Client: How can a binder grip a surface where small alanines and exposed hydrophobic side chains lie among charged groups? That is the problem at this site on a bacterial SCP orthologue domain-containing protein from Rothia.

The target sequence is: MSVRRRVSEADGAAAFAQVRQVFDTVLSGEKPLISAENRDDIEQSFARLPRSARATAVRYALEELATLAPGNSVEVRVPPYGVTQCIAGPRHTRGTPPSVVETNGFIWCALAAGALTWDDASASGLLTASGERSNLSRYFPLF

The starting minibinder, 77 residues long, is: MNFAAMSDAELLAFFEKRGEEIYERNRKLEKEGALIRLREDFQELVAEIRGDTRAYIALRLAYKKYRRRLQKEFEAQ

In silico complex, binder last:
């Protein structure tokens, strides 16, 4: 798998359309919330997508965030699929680590689609965000 | 709207027309607010698609066109 190419808009949109179908029950005009009750079932549906579709969708969303909020002050990690930097501000100095957001591909895509809010994900421990400027709630949903 | 009956070109034209309207009303805001509001206005169109993948791809292409145009406008200021 090559990680050097940017995701083309057609490939990214098609991959994310498959991801959105996973969230259909929570996005179909009802309040778009994944809950503790339904999360495991929805996550199993996400995991049944081809790995390439999951990876492409995750990277498409990472690239969207970096385009909306360019900068190097926050690192967003979504292993194993990708990482990006975003948010204007002072670059880290003197050996201090940058601010970091980390989550998995399922939660990342759910945030991007609006099936899960940033505040609920953070409060439930489904993402971690540390350091200055690491609260990215204003950018979600991305799509 | 009956997206299934449209060609890909018709779908793109439909969302580009909406995109022009969205772009024009948001370009007068401050840079970061304008980009966020433009995204939100395109997201409101997602509900009209009702899961149609071809329409969703066309919407994303139009959104990227107008987001890029708006970003370039602010970079030139």
């Amino acid at each position: 798998m090559s990680v050097r190419r940017r995701v083309s808009e057609a490939d990214g949109a098609a991959a994310f359309a498959q991801v959105r179908q996973v969230f259909d029950t929570v996005l179909s005009g009802e309040k778009p919330l994944i809950s503790a009750e339904n999360r495991d079932d929805i996550e199993q549906s996400f995991a049944r997508l081809p790995r390439s579709a999951r990876a492409t969708a995750v990277r498409y969303a990472l690239e969207e965030l970096a385009t909306l909020a360019p900068g190097n002050s926050v690192e967003v990690r979504v292993p194993p699929y990708g990482v990006t930097q975003c948010i204007a501000g002072p670059r880290h100095t003197r050996g201090t680590p940058p601010s970091v957001v980390e989550t998995n591909g399922f939660i990342w895509c759910a945030l991007a689609a609006g099936a899960l809010t940033w505040d609920d994900a953070s409060a439930s421990g489904l993402l971690t965000a540390s350091g200055e400027r690491s609260n990215l709630s204003r950018y979600f949903p991305l799509f | 709207m009956n997206f299934a009956a449209m060609s890909d070109a018709e779908l793109l034209a439909f969302f580009e027309k909406r995109g022009e309207e969205i772009y024009e009303r948001n370009r007068k805001l401050e840079k970061e607010g304008a980009l966020i509001r433009l995204r939100e206005d395109f997201q409101e169109l997602v509900a009209e698609i009702r899961g149609d993948t071809r329409a969703y791809i066309a919407l994303r292409l139009a959104y990227k066109k107008y987001r890029r145009r708006l970003q370039k406008e602010f970079e030139a200021q």

Consultant: It has to cover nonpolar surface while giving partners to any polar groups it takes out of water. At the start, the binder's helix 2 meets the target's C-terminal end, while helix 3 runs past target E9, A13, A17 and E64. All structures and binding effects here are predicted by computation rather than measured.

Client: With that design as the baseline, what do the binder edits R39Y and Q71R do?

Consultant: The predicted effect is negative. In helix 2, R39 rests against target L68, Y139 and L142 and hydrogen-bonds to the backbone of R138, Y139 and P141. In helix 3, Q71 bonds to the backbone of target T67. The variant has no reliable placement, so its new contacts are unknown.

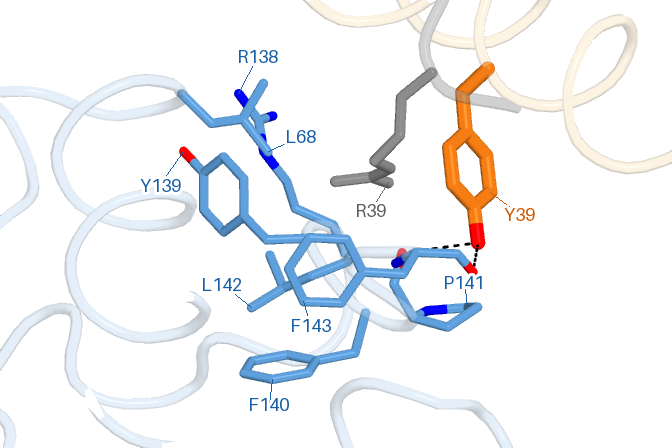
Binder R39Y is shown near target L68, Y139 and P141, with the old side chain gray, the new one orange and target residues blue. Here and below, any dashes link polar atoms that lie close in one sampled model; the discussion ignores those that don't recur across predictions.

Client: What about R39N with I36D, also in helix 2?

Consultant: The pair underperforms in silico. I36 only grazes target R138, and neither replacement can be placed with confidence. Asparagine may be too short to reach arginine's backbone partners, though the new aspartate could also contribute.

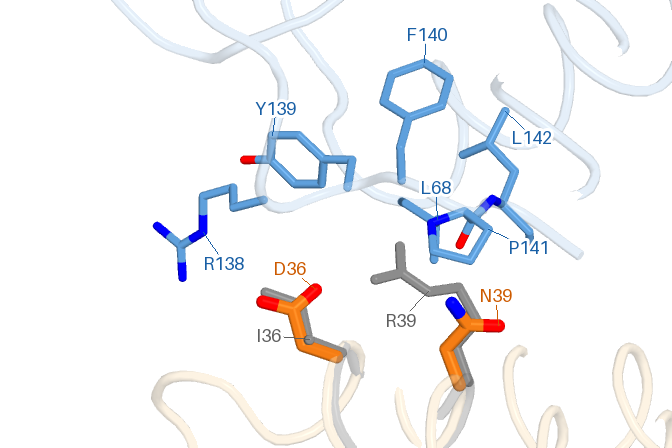
Binder R39N and I36D are overlaid on the earlier pose, near target L68, R138 and Y139.

Client: And R39A with I57K?

Consultant: These edits are predicted to diminish binding. Alanine removes the hydrogen-bonding side chain at 39, while lysine puts a charge where I57, in helix 3, covers target A13 and A14. Either could matter, and no dependable pose emerges.

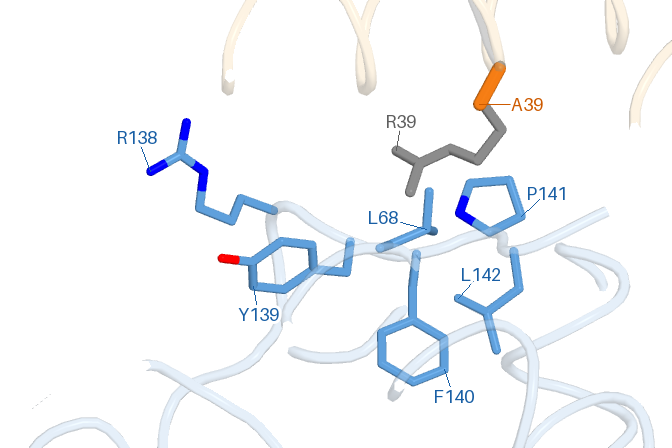
Binder R39A is superimposed on the earlier pose beside target Y139, P141 and L142.

Client: How does R39H fare with Q43M?

Consultant: Predicted binding is about unchanged, so the baseline stays. H39 retains contact with target L68 and L142 and a bond to the P141 backbone. Further along helix 2, M43 gives up glutamine's backbone bonds to target P141 and F143 but lies against both, and against L142. Nonpolar packing may offset the lost hydrogen bonds.

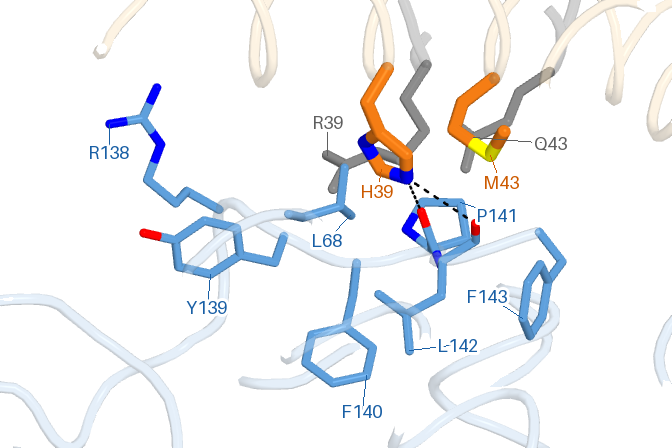
Binder R39H and Q43M appear with target L68, P141, L142 and F143.

Client: What happens with R60Y alone, in helix 3?

Consultant: It is predicted to boost binding greatly, and it enters the baseline. The arginine touches target A13, Y60 and F143, with a hydrogen bond to target Y60 and a salt bridge to E64. The tyrosine instead nestles among target A13, F16, A17 and F143 and hydrogen-bonds to R20. This largely nonpolar patch seems to suit an aromatic ring better than a charge.

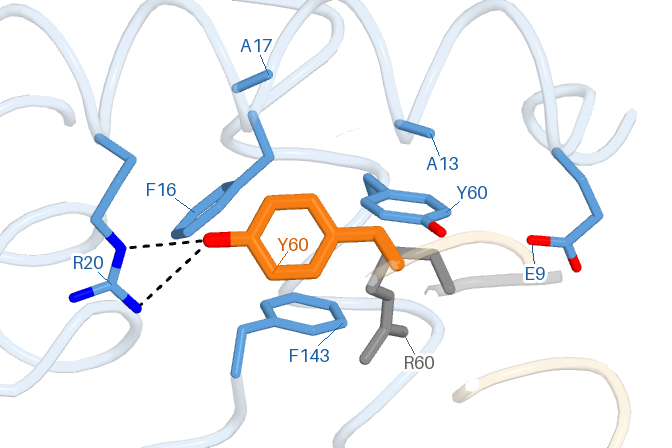
Binder R60Y is drawn among target A13, F16, A17, R20 and F143.

Client: And the nearby edit I57Y?

Consultant: That is computed to be strongly unfavorable. The baseline's I57 sits against target A13, A14 and A17, whereas the tyrosine variant finds no convincing pose. Alanines let a helix approach closely, so there may be too little room for a large ring.

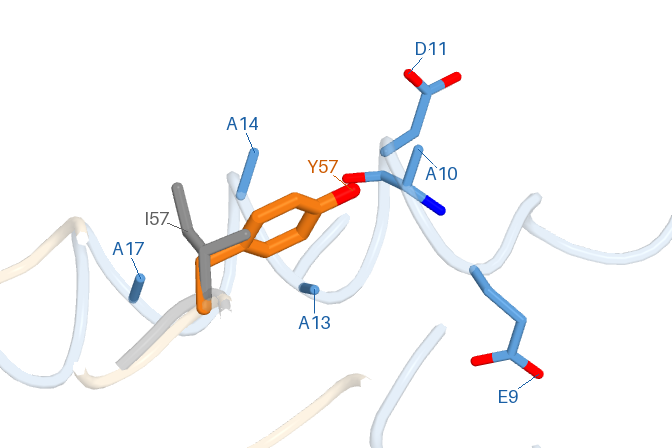
Binder I57Y is laid onto the earlier pose near target A13, A14 and A17.

Client: What comes of T53N with K64H, both in helix 3?

Consultant: Together they are predicted to stabilize the complex substantially, and both carry forward. N53 touches target A17, as threonine does. H64 gives up lysine's salt bridges to target E9 and E64, stays against E9 and target Y60, and gains a hydrogen bond to that tyrosine. Binder R67 also picks up a salt bridge to target E9. A compact hydrogen-bonding ring may suit position 64, but this trial cannot divide the credit.

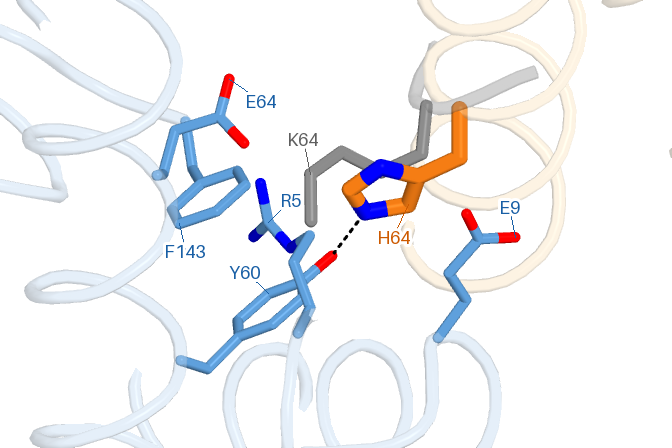
Binder K64H is shown with target E9, Y60 and E64.

Client: Suppose Q43R is combined with H64K.

Consultant: The predicted effect is strongly negative. R43 bonds to the backbone of target A113 and F143 but brings its positive charge close to target R20. K64 recovers its salt bridges and loses the bond to target Y60. Repulsion, the loss of histidine or both may be responsible.

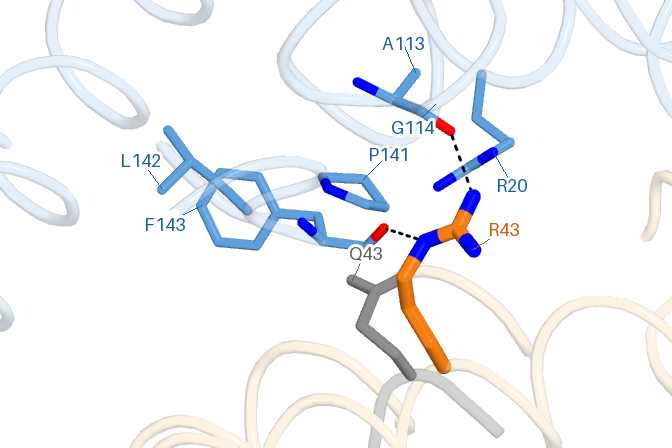
Binder Q43R appears beside target R20, A113 and F143.

Client: What about H64K with R67D?

Consultant: This variant underperforms badly in silico. It removes histidine's bond to target Y60 and arginine's salt bridge to target E9. Aspartate might suit nearby target R5 yet repel E9, but without a trustworthy pose that remains conjecture.

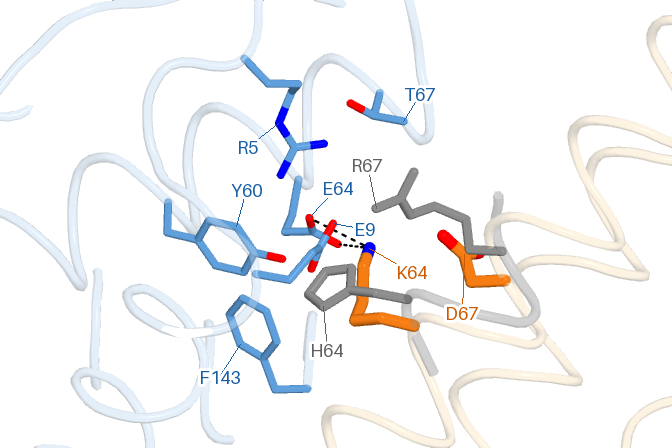
Binder H64K and R67D are drawn with target R5, E9, Y60 and E64.

Client: How do Q43E and E75L compare with the baseline?

Consultant: They are predicted to destabilize the complex severely, and the binder sits differently. E43 loses glutamine's hold on target P141 and F143. Near the end of helix 3, E75 contacts target M1 and S2, whereas L75 lies against L68 and Y139. An acid is a poor partner for backbone carbonyls, and leucine may favor a different nonpolar patch.

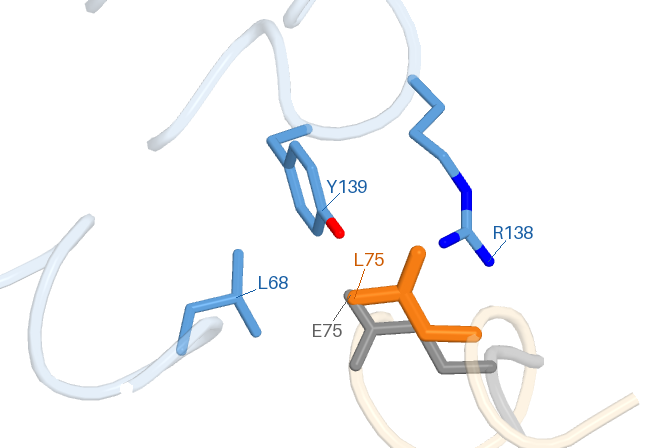
Binder E75L is shown near target L68, R138 and Y139, with the old binder laid onto the new pose.

Client: And R68F with E75Q?

Consultant: The pair is computed to be highly unfavorable. R68, in helix 3, forms a salt bridge with target E9, and E75 reaches the target's N-terminus, but neither replacement keeps a stable contact. Binder R67 also switches from target E9 to E64. Losing charge pairing around E9 plausibly contributes.

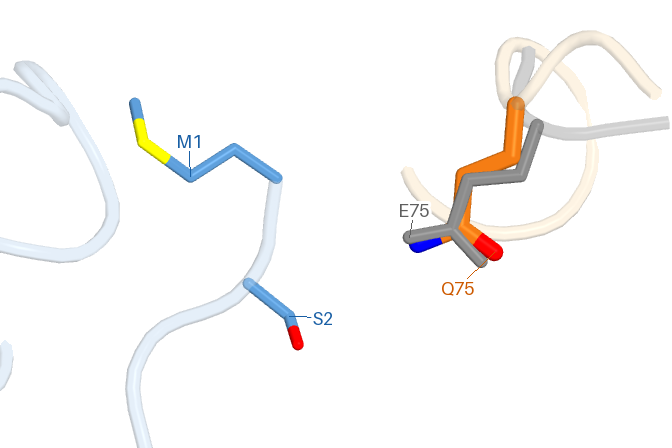
Binder E75Q appears with target M1 and S2.

Client: What does R68K do by itself?

Consultant: The predicted effect is essentially neutral, and the baseline keeps R68. Lysine preserves the salt bridge to target E9, although binder R67 loses its own. Either positive side chain seems adequate at 68.

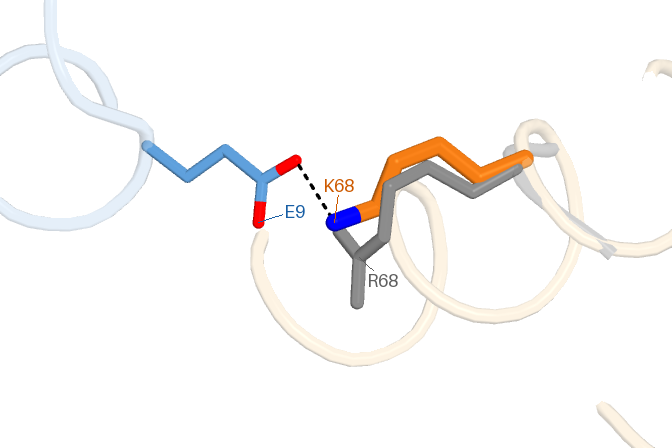
Binder R68K is drawn beside target E9.

Client: And H64K together with R68E?

Consultant: These edits are predicted to diminish binding sharply. E68 puts a negative charge beside target E9 in place of a salt bridge, and binder R67 loses its pairing with E9 too. K64 bridges to target E9 and E64 but lacks the bond to target Y60, so both edits may carry a cost.

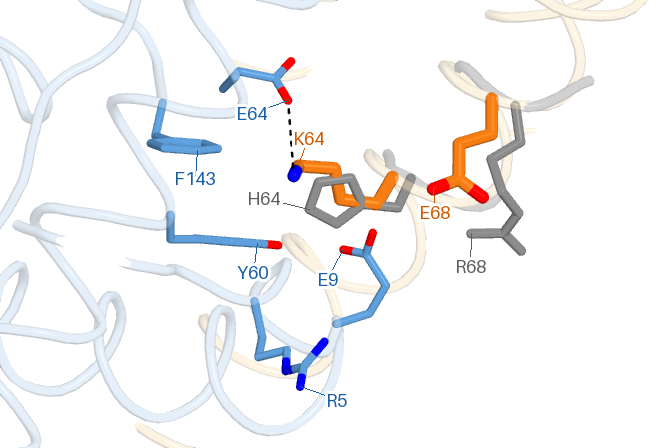
Binder H64K and R68E are shown near target E9, Y60 and E64.

Client: What if H64R accompanies R68K?

Consultant: That design underperforms by a wide margin in silico. Both new residues form salt bridges with target E9, but R64 touches target Y60 without histidine's hydrogen bond. Since R68K alone changes little, H64R is the likely cause. Histidine's size and bonding geometry appear to matter more here than added charge, which also fits the lysine variants.

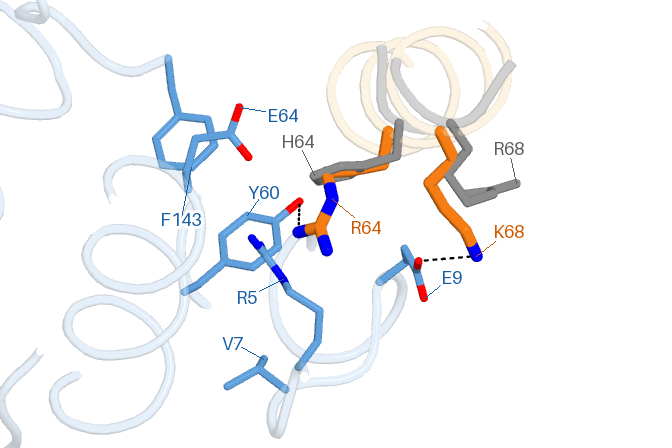
Binder H64R and R68K appear with target R5, E9 and Y60.

Client: How about E40S in helix 2 and Y56F in helix 3?

Consultant: The predicted effect is positive, and both join the baseline. Position 40 has no lasting target contact before or after. F56 loses tyrosine's hydrogen bond to target D24, keeps A17 and R20, and now meets F16. Elsewhere, binder N53 gains a bond to target Q21. Dropping the hydroxyl may let the ring settle onto nonpolar surface, although an effect of E40S cannot be excluded.

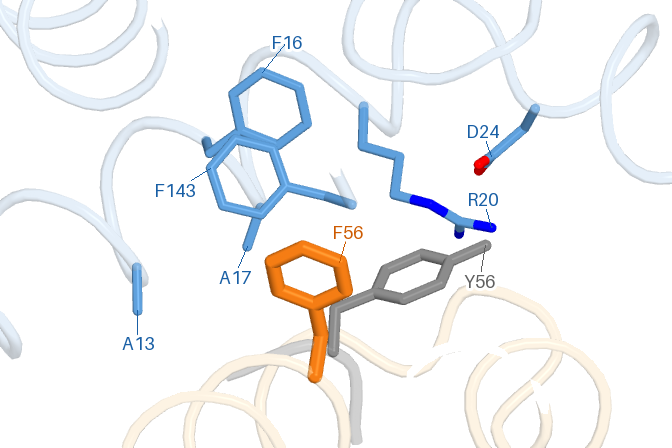
Binder Y56F is drawn among target F16, A17, R20 and D24.

Client: What follows from Y63S with R67N?

Consultant: They are predicted to destabilize the complex greatly. Binder Y63 leans on target E64 and hydrogen-bonds to it, while R67 pairs with target E9. The shorter, neutral replacements probably cannot supply those interactions, but the variant's placement is too uncertain to tell.

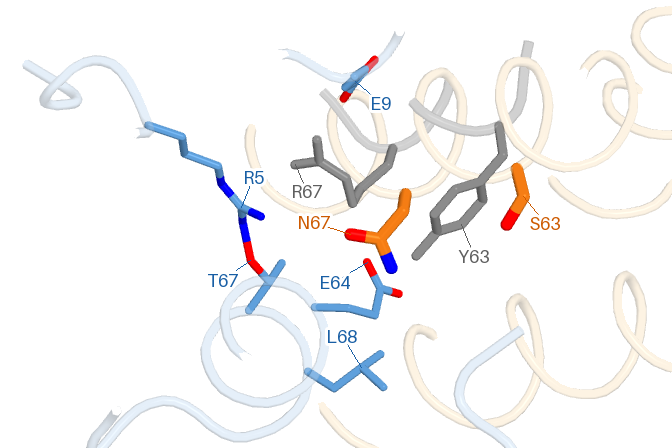
Binder Y63S and R67N are shown with target R5, E9, E64 and T67.

Client: And L61F with R68Q?

Consultant: The combination is computed to be very unfavorable. In helix 3, L61 touches target E9 and A10, whereas F61 keeps only A10. Q68 replaces the salt bridge to E9 with a hydrogen bond. Poorer fit and lost charge may both count, though these modest contact changes do not fully explain so large a drop.

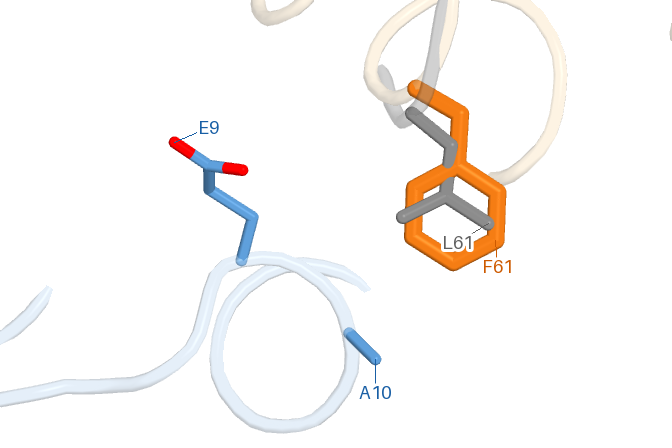
Binder L61F appears beside target E9 and A10.

Client: Which design comes out best overall?

Consultant: The one carrying E40S, T53N, Y56F, R60Y and K64H. It far outperforms the start in silico, and its interface is predicted with confidence.

Its sequence is: MNFAAMSDAELLAFFEKRGEEIYERNRKLEKEGALIRLRSDFQELVAEIRGDNRAFIALYLAYHKYRRRLQKEFEAQ

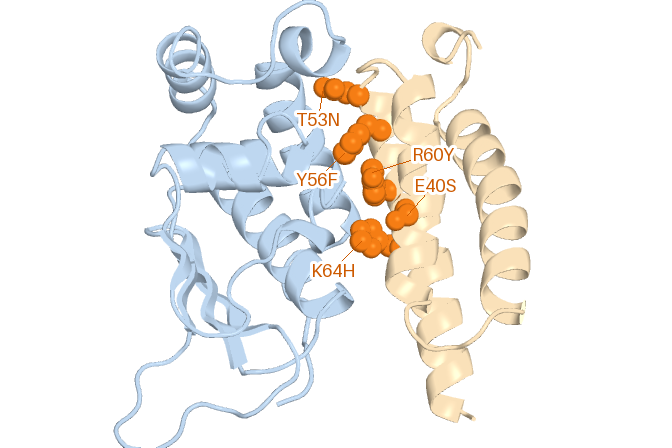
The whole final complex shows the target in pale blue and the binder in pale orange, with side chains that differ from the start as orange spheres.

Client: So what does this target want from a binder?

Consultant: The predictions favor aromatic rings on helix 3 against the patch around target F16, A17 and F143. Tyrosine at binder position 60 has the clearest support, while phenylalanine at 56 comes from a paired edit. Beside them, aliphatic I57 and L61 cover the target's alanines.

For the polar contacts, where the evidence comes mostly from paired edits, they favor histidine at 64 facing target Y60, tyrosine at 63 facing target E64, and positive side chains at 67 and 68 near target E9. On helix 2, R39 and Q43 bond to the target's C-terminal backbone, with histidine and methionine together a comparable alternative.

They argue against bulky rings over the alanines, lysine or arginine at 64, acidic or neutral replacements at 67 and 68, a charge at 43, and alanine, asparagine or tyrosine at 39.